A phenylalanine in a loop, just past the end of a strand, marks the site addressed here on bacterial S-adenosylmethionine decarboxylase proenzyme. The binder is a helical miniprotein of 87 residues. All structures are predictions, and every effect on binding is inferred from a model's assessment of the interface, not measured.

Target sequence: MDALGAHLLLELKECDAELLNDLDCVREVLMRAANESGATVVGDTFYKFQPIGVTGIVAIAESHIGIHTWPEYSYAAADIFTCGESLRPYRAAEMIIQGLRCGEPSITEIKRGIVVPRTVAVGLR

Starting binder: SSPEQEARDRAILAEVKAGIQARLAEIVDEAKTEVELDAMIPEYLLQFDAELFAVSNQITPKAEAAIGMVMIDEMNKAGEEWKRQNS

The predicted pose of the binder on its target:
């Protein structure tokens, strides 16, 4: 039995720092990634930290795409969770990597539908 | 997910939303400058993310996404409210 869906954890190093600090750009990249995965977007919300950084989430049916950026390190952490065999989470990952001009991407896949410990996000102190 | 899990998820979301609203209202009242606000909100988000991580295996992915959406929406509302009070 396969898991209920694919959960991709993206470590996005060497991204374009100006894009990472641009809320509208980050939102557009995630919205395109959701569409390219074959998912139906049901909502989105983003927050711009001053002076630097963006966090946001795009809700898709039964799951999400999320991101948090640290432009000062040219780095972003993103996650893509898709439920459904017809969806293409790796296509969404490719769109995010290209859209943020990420030079050193890393993807880790976790199967969801069984209990999986989450990695503590950077900055949880 | 089962009807029981959905009911549990709804209850968790409602309780979490109320807590987020209360804490952000405190932050809006406490921050005297925009610099203070811009420091307090991200600090709260980091603490909130840690707490959400601790319970993420007890809720569905849909509920986890909804909680994240509520947090970010309420952060935006708090920012706008602070500006209205201090403009």
């Amino acid at each position: 039995m396969d898991a209920l869906g694919a959960h991709l954890l993206l470590e996005l190093k060497e991204c374009d720092a100006e894009l990472l600090n641009d809320l509208d750009c980050v939102r557009e990249v995630l919205m395109r990634a959701a569409n390219e995965s074959g998912a139906t977007v049901v909502g989105d919300t983003f927050y711009k930290f001053q002076p630097i950084g963006v966090t946001g989430i795009v809700a898709i049916a039964e799951s999400h795409i999320g991101i948090h950026t640290w432009p000062e390190y040219s780095y972003a952490a993103a996650d893509i969770f898709t439920c459904g065999e017809s969806l293409r989470p790796y296509r969404a990952a490719e769109m995010i990597i290209q859209g943020l001009r990420c030079g050193e991407p890393s993807i880790t896949e976790i199967k969801r539908g069984i209990v999986v410990p989450r990695t503590v996000a950077v900055g949880l102190r | 997910s089962s009807p029981e899990q959905e009911a549990r998820d709804r209850a968790i979301l409602a309780e979490v939303k109320a807590g987020i609203q209360a804490r952000l209202a405190e932050i809006v009242d406490e921050a005297k400058t925009e610099v203070e606000l811009d420091a307090m909100i991200p600090e709260y988000l980091l603490q909130f993310d840690a707490e959400l991580f601790a319970v993420s295996n007890q809720i569905t992915p849909k509920a986890e996404a909804a909680i994240g959406m509520v947090m970010i929406d309420e952060m935006n509302k708090a920012g706008e409210e602070w500006k209205r009070q201090n403009s």

At the start, binder helix 2 lies against that phenylalanine, target F49, while helix 3 covers target T45, F46, G56 and I57. Each step makes one or two swaps in the binder and is compared with the parent sequence, the best design up to that point.

## Step 1: I72S

I72S replaces a helix 3 isoleucine that rests against target T45, F46, G56 and I57. Computed binding goes down sharply, and the swap is dropped. The model no longer places the binder with confidence. Serine is probably too small and polar to cover this patch, where the target's glycine leaves room for a bulky hydrophobic partner.

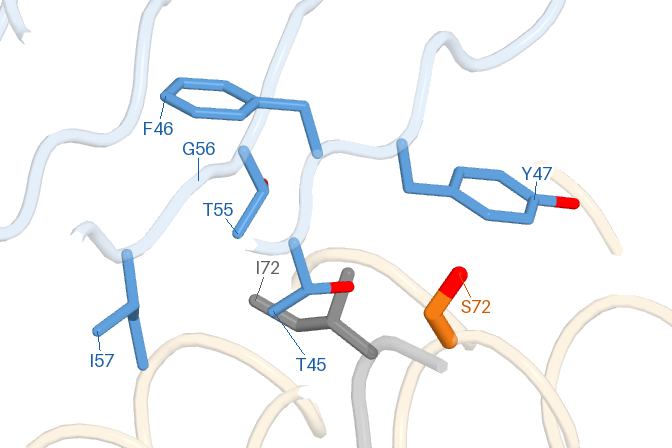
I72S near target T45, F46, G56 and I57, with the old side chain in gray, the new one in orange and target residues in blue. Dashes in these pictures mark polar contacts in a single prediction; the description keeps to bonds found in a majority of the models.

## Step 2: E43P and M69V

E43P changes a helix 2 glutamate with no lasting hold on the target. M69V shortens a helix 3 methionine that spans target G43, D44, T45, I57 and A59. The pair ranks much higher and becomes the parent sequence.

P43 makes no consistent contact either, and V69 touches only target T45 and I57. The binder settles differently: its E34 reaches target Q50 and its D38 hydrogen-bonds to target Y47, while binder I41, L45 and K62 each lose a contact. A compact valine may allow this seating, but the proline could also reshape helix 2.

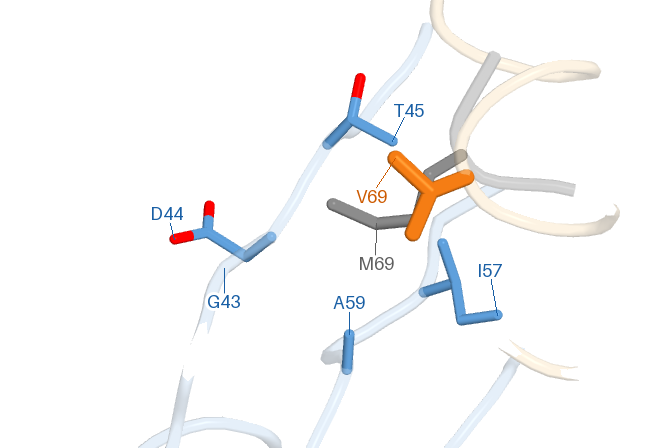
M69V beside target G43, D44, T45, I57 and A59.

## Step 3: V69M and N76L

V69M restores methionine where valine touches target T45 and I57, and N76L replaces a helix 3 asparagine hydrogen-bonded to the backbone of target F46. Predicted affinity is far lower, so neither is kept.

M69 regains its broad footprint and L76 leans on target Y47, but leucine's side chain cannot make the hydrogen bond. Binder E34, F48 and A65 also lose contacts. The missing bond, the longer side chain at 69 or both may be responsible.

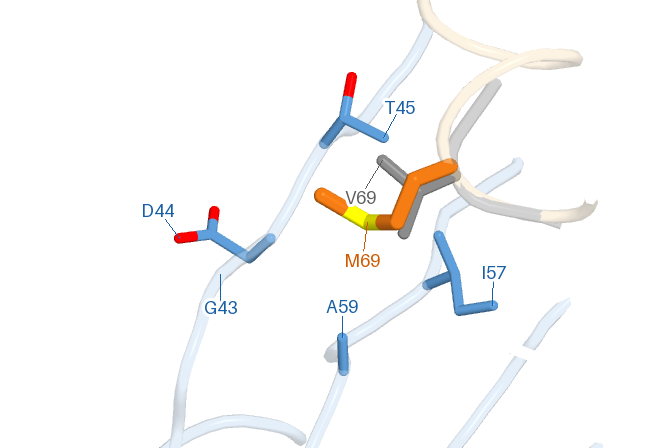
V69M with target G43, D44, T45, I57 and A59.

## Step 4: E34L and E64I

E34L removes a helix 2 glutamate touching target Q50, and E64I removes a helix 3 glutamate salt-bridged to target R112. Together they are predicted to impair binding, and the parent sequence stands.

L34 only grazes target Q50, and I64 only brushes target H64 and F81. A new backbone hydrogen bond between binder N57 and target V115 does not compensate. Losing the charge pair is a plausible cause, though it is not tested alone.

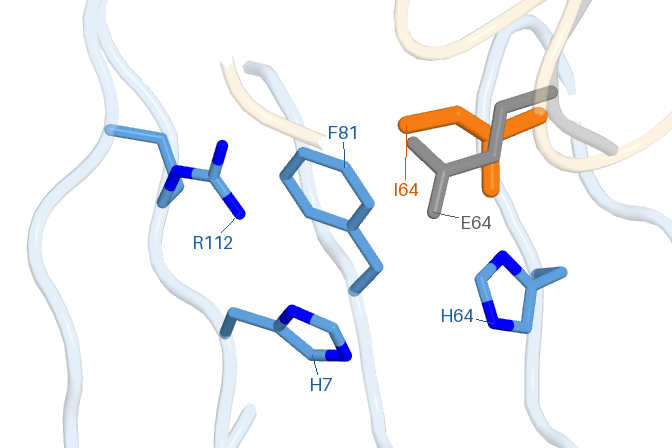
E64I among target H7, H64, F81 and R112.

## Step 5: R8L

R8L changes a helix 1 arginine that lies against target R118, placing two positive charges close together. The swap is predicted to be very harmful and is discarded. L8 makes only glancing contact with that target arginine. Relieving the repulsion might be expected to help, but arginines can stack, and the lost contact may matter more.

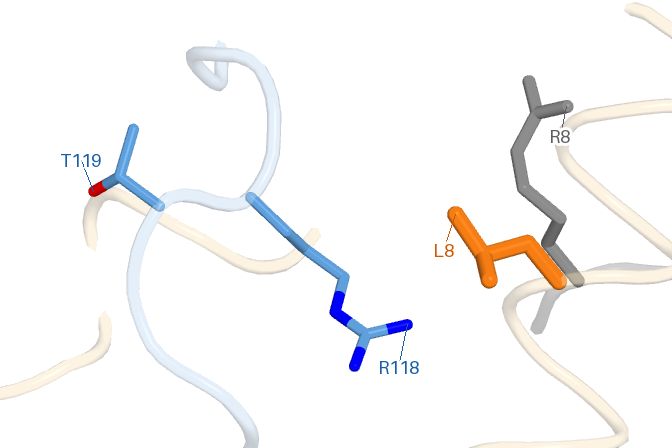
R8L next to target R118 and T119.

## Step 6: E51K and G68D

E51K reverses a helix 2 charge that skims target G123 and L124. G68D adds a side chain in helix 3, where glycine just reaches target I57. The variant ranks far lower and is set aside, with no reliable placement on the target. Aspartate may force a charge into a tight space beside a hydrophobic residue, although the lysine could also contribute.

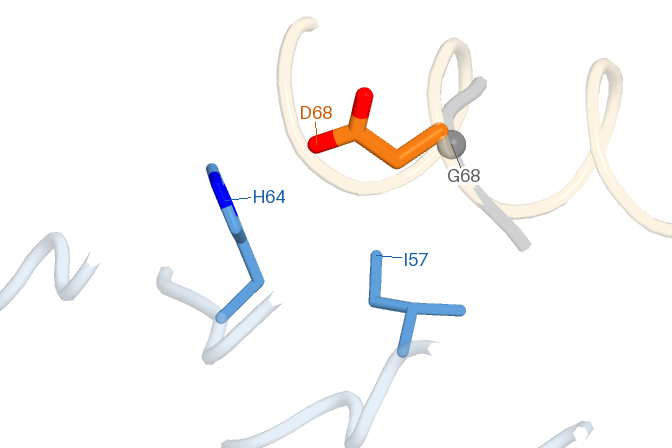
G68D near target I57 and H64.

## Step 7: S56Y and P61E

S56Y enlarges a helix 2 serine hydrogen-bonded to target R112, while P61E replaces a helix 3 proline that sits against target F81 and C83. Computed binding falls steeply, and both swaps are dropped.

The model cannot settle on a bound arrangement. Tyrosine may crowd the target arginine, and glutamate is a poor chemical substitute for a rigid nonpolar ring beside a phenylalanine. Either could disrupt this end of the interface.

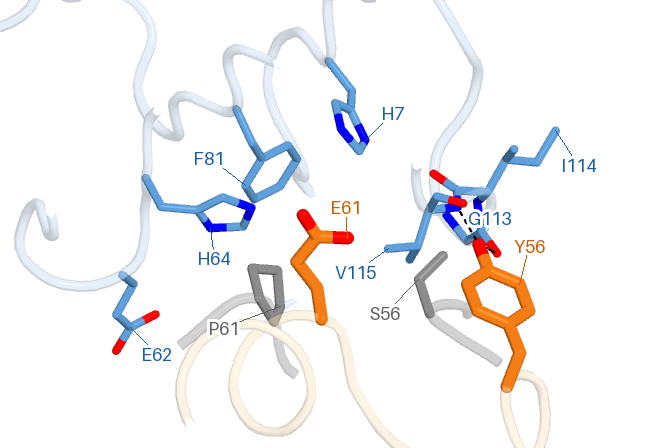
P61E and S56Y with target H7, E62, H64, F81 and V115.

## Step 8: E15R

E15R reverses the charge of a helix 1 residue that has no regular target partner. Predicted affinity is much lower, leaving the parent sequence unchanged. R15 finds no partner either, and binder Y44 loses a hydrogen bond to the backbone of target R125. The contacts do not explain so large an effect.

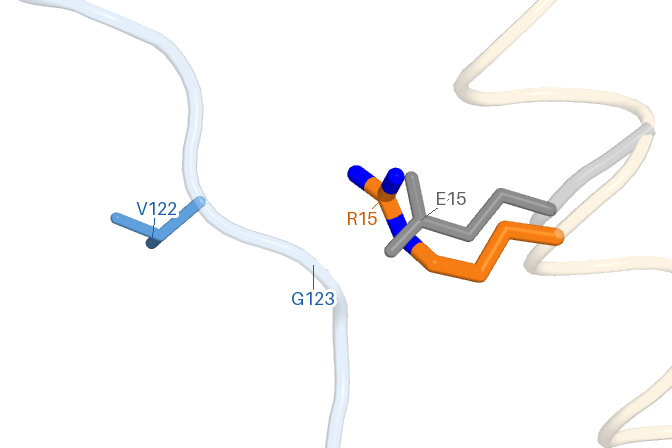
E15R shown with target V122 and G123.

## Step 9: I41V

I41V trims one methyl group from a helix 2 isoleucine touching target F49. This is predicted to impair binding severely and is not carried forward.

V41 still meets target F49, but binder D38 loses its packing against target Y47, binder Y44 its bond to target R125, and binder V69 its contact with target T45. The extra methyl may help set how the helices sit on the site.

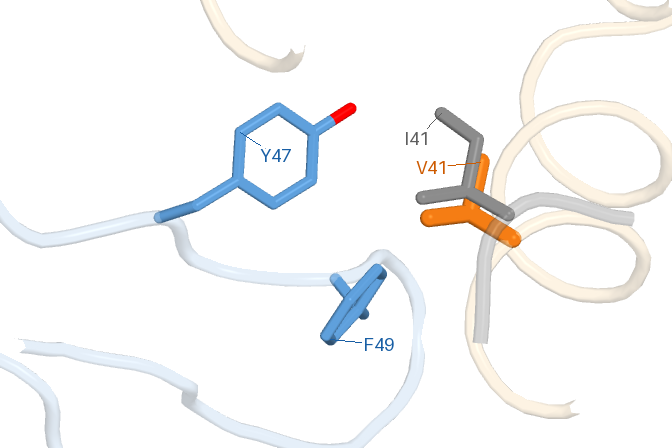
I41V beside target Y47 and F49.

## Step 10: I72N

I72N puts an amide in place of the isoleucine covering target T45, F46, G56 and I57. The design ranks much lower and is dropped. As with serine, the binder's position becomes uncertain. Asparagine is closer to isoleucine in size, which suggests that this patch needs hydrophobic character as well as volume.

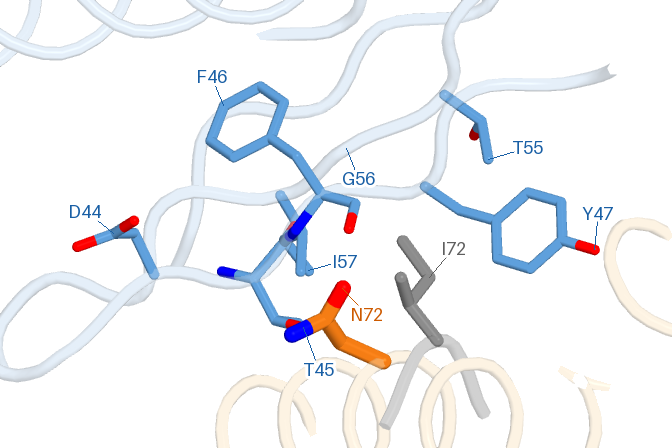
I72N, with the variant overlaid on the parent sequence's pose, near target T45, F46, G56 and I57.

## Step 11: F53Y and S56L

In helix 2, F53Y adds a hydroxyl to the ring touching target H7, and S56L removes the serine bonded to target R112. Computed binding goes down, so the parent sequence is retained.

The binder moves, and both new side chains end up against target P117. Binder V16, Y44 and L45 lose their respective contacts with target L124, R125 and T55. The new packing seems a poor trade for the histidine contact and the hydrogen bond, but the two swaps cannot be separated.

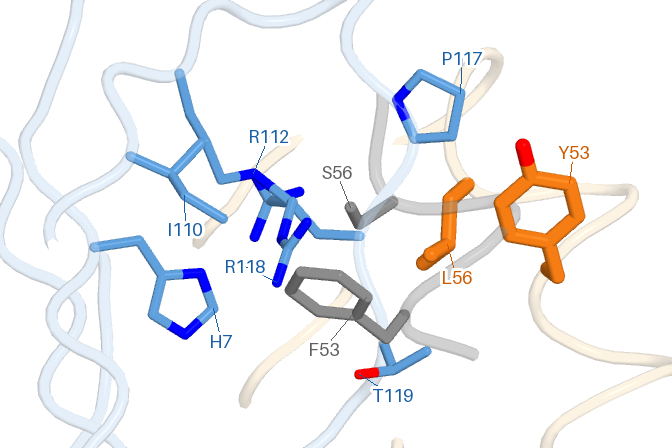
S56L and F53Y among target H7, R112, P117 and R118.

## Step 12: E51D

E51D shortens the helix 2 glutamate at the fringe of target G123 and L124, keeping its charge. The swap is predicted to be helpful and enters the parent sequence. D51 makes only faint contact with target L124, and no new interaction accounts for the gain.

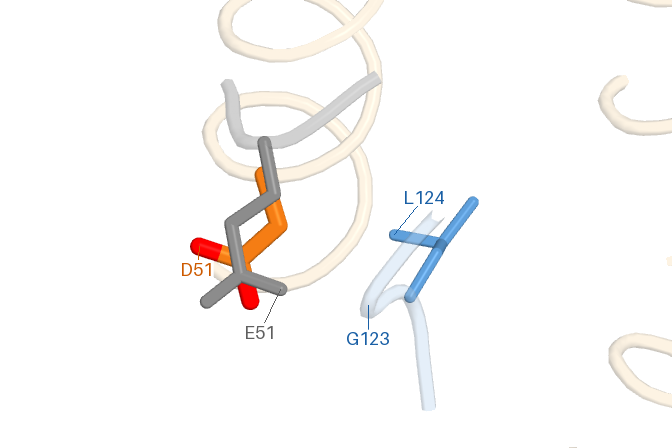
E51D near target G123 and L124.

## Step 13: P42R and V55I

P42R replaces a helix 2 proline lying against target F49, and V55I enlarges a valine in the same helix that scarcely reaches target V122. Predicted affinity is much higher, and both swaps are carried forward.

R42 keeps the contact with target F49, extends to target W70 and hydrogen-bonds to the backbones of target I52 and T69. I55 has no persistent partner. Binder V35, L46 and F53 gain contacts with target Q50, H68 and R112, respectively, while binder D38, I41 and I72 each give one up. A long cationic side chain suits aromatic rings, making arginine the likelier contributor, though it is not isolated. Removing proline may also relax the helix.

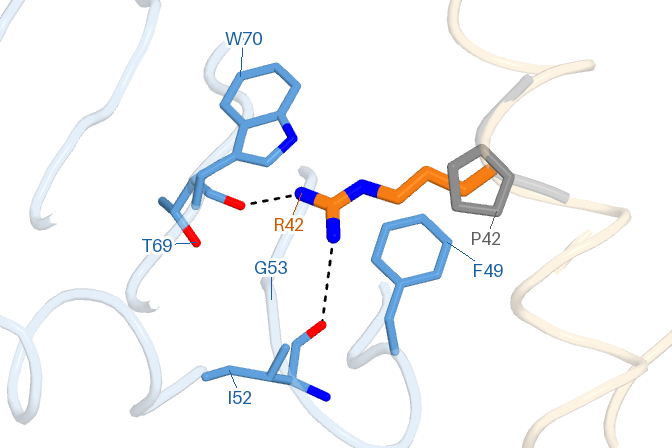
P42R with target F49, I52, G53, T69 and W70.

## Step 14: L37V and L45H

L37V shortens a helix 2 leucine that grazes target Y47, and L45H replaces another that rests on target T55 and H68. The pair is predicted to be harmless but brings no gain, so it is not adopted. V37 loses its marginal contact, while H45 keeps both partners. These fairly polar target residues apparently accept a polar ring as well as a leucine.

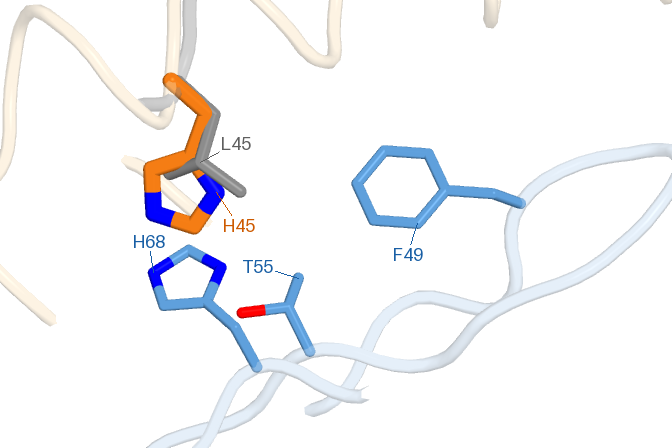
L45H beside target F49, T55 and H68.

## Step 15: L45F and S56N

L45F puts a phenyl ring where leucine meets target T55 and H68, and S56N changes the serine bonded to target R112. Computed binding is essentially unchanged, and the parent sequence stays.

F45 retains both contacts. N56 lies against target R112 and bonds to it through the backbone. Binder D38 and F53 pick up target Q50 and L9, while binder L46 and F53 lose target H68 and R112. These exchanges may roughly cancel.

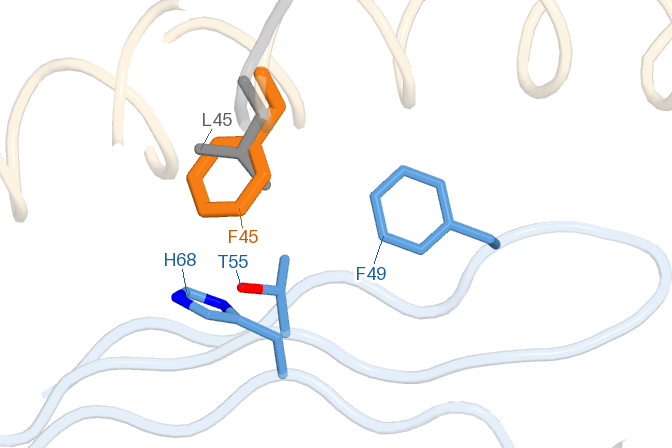
L45F beside target F49, T55 and H68.

## Step 16: R42K

R42K replaces the arginine that touches target F49 and W70 and bonds to the backbones of target I52 and T69. The variant ranks about level with the parent sequence, which is kept.

K42 reaches both rings without either hydrogen bond, and binder L45 gains a contact with target F49. The bonds therefore appear dispensable, and the length and positive charge common to both side chains may matter more.

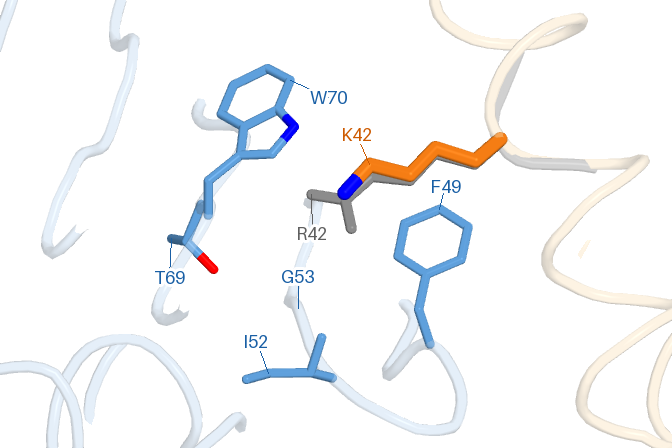
R42K with target F49, I52, G53, T69 and W70.

## The final design

The best design comes from step 13 and carries P42R, E43P, E51D, V55I and M69V. It ranks far higher than the starting binder, and its interface is predicted with confidence.

Final binder: SSPEQEARDRAILAEVKAGIQARLAEIVDEAKTEVELDAMIRPYLLQFDADLFAISNQITPKAEAAIGVVMIDEMNKAGEEWKRQNS

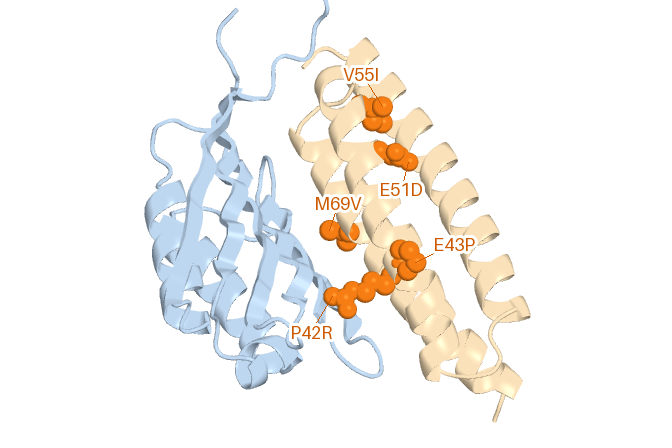
The whole final complex, with the target in pale blue, the binder in pale orange and side chains that differ from the start as orange spheres.

## What the target favors

The predictions favor a bulky hydrophobic residue at binder position 72, covering target T45, F46, G56 and I57. Around it, binder D73, N76 and D38 supply hydrogen bonds to target T45, the F46 backbone and Y47. Valine at binder 69 is preferred to methionine, though only in paired comparisons. Against target F49 and W70, binder 42 does equally well in the model with arginine or lysine.

At the other end, the favored designs meet target R112 with an acid at binder 64 and a small polar residue at 56. They keep binder F53 against target H7 and binder P61 against target F81 and C83. Binder 45 is permissive, accepting leucine, histidine or phenylalanine, and binder 51 does better with aspartate than glutamate.

The clearest changes to avoid are polar residues at binder 72 and the swaps I41V, R8L and E15R, the last two showing that helix 1 matters despite its slight contact with the target. Paired swaps also caution, less firmly, against charge at binder 61 or 68, a large hydrophobic residue at 56, and loss of the polar side chains at 64 and 76.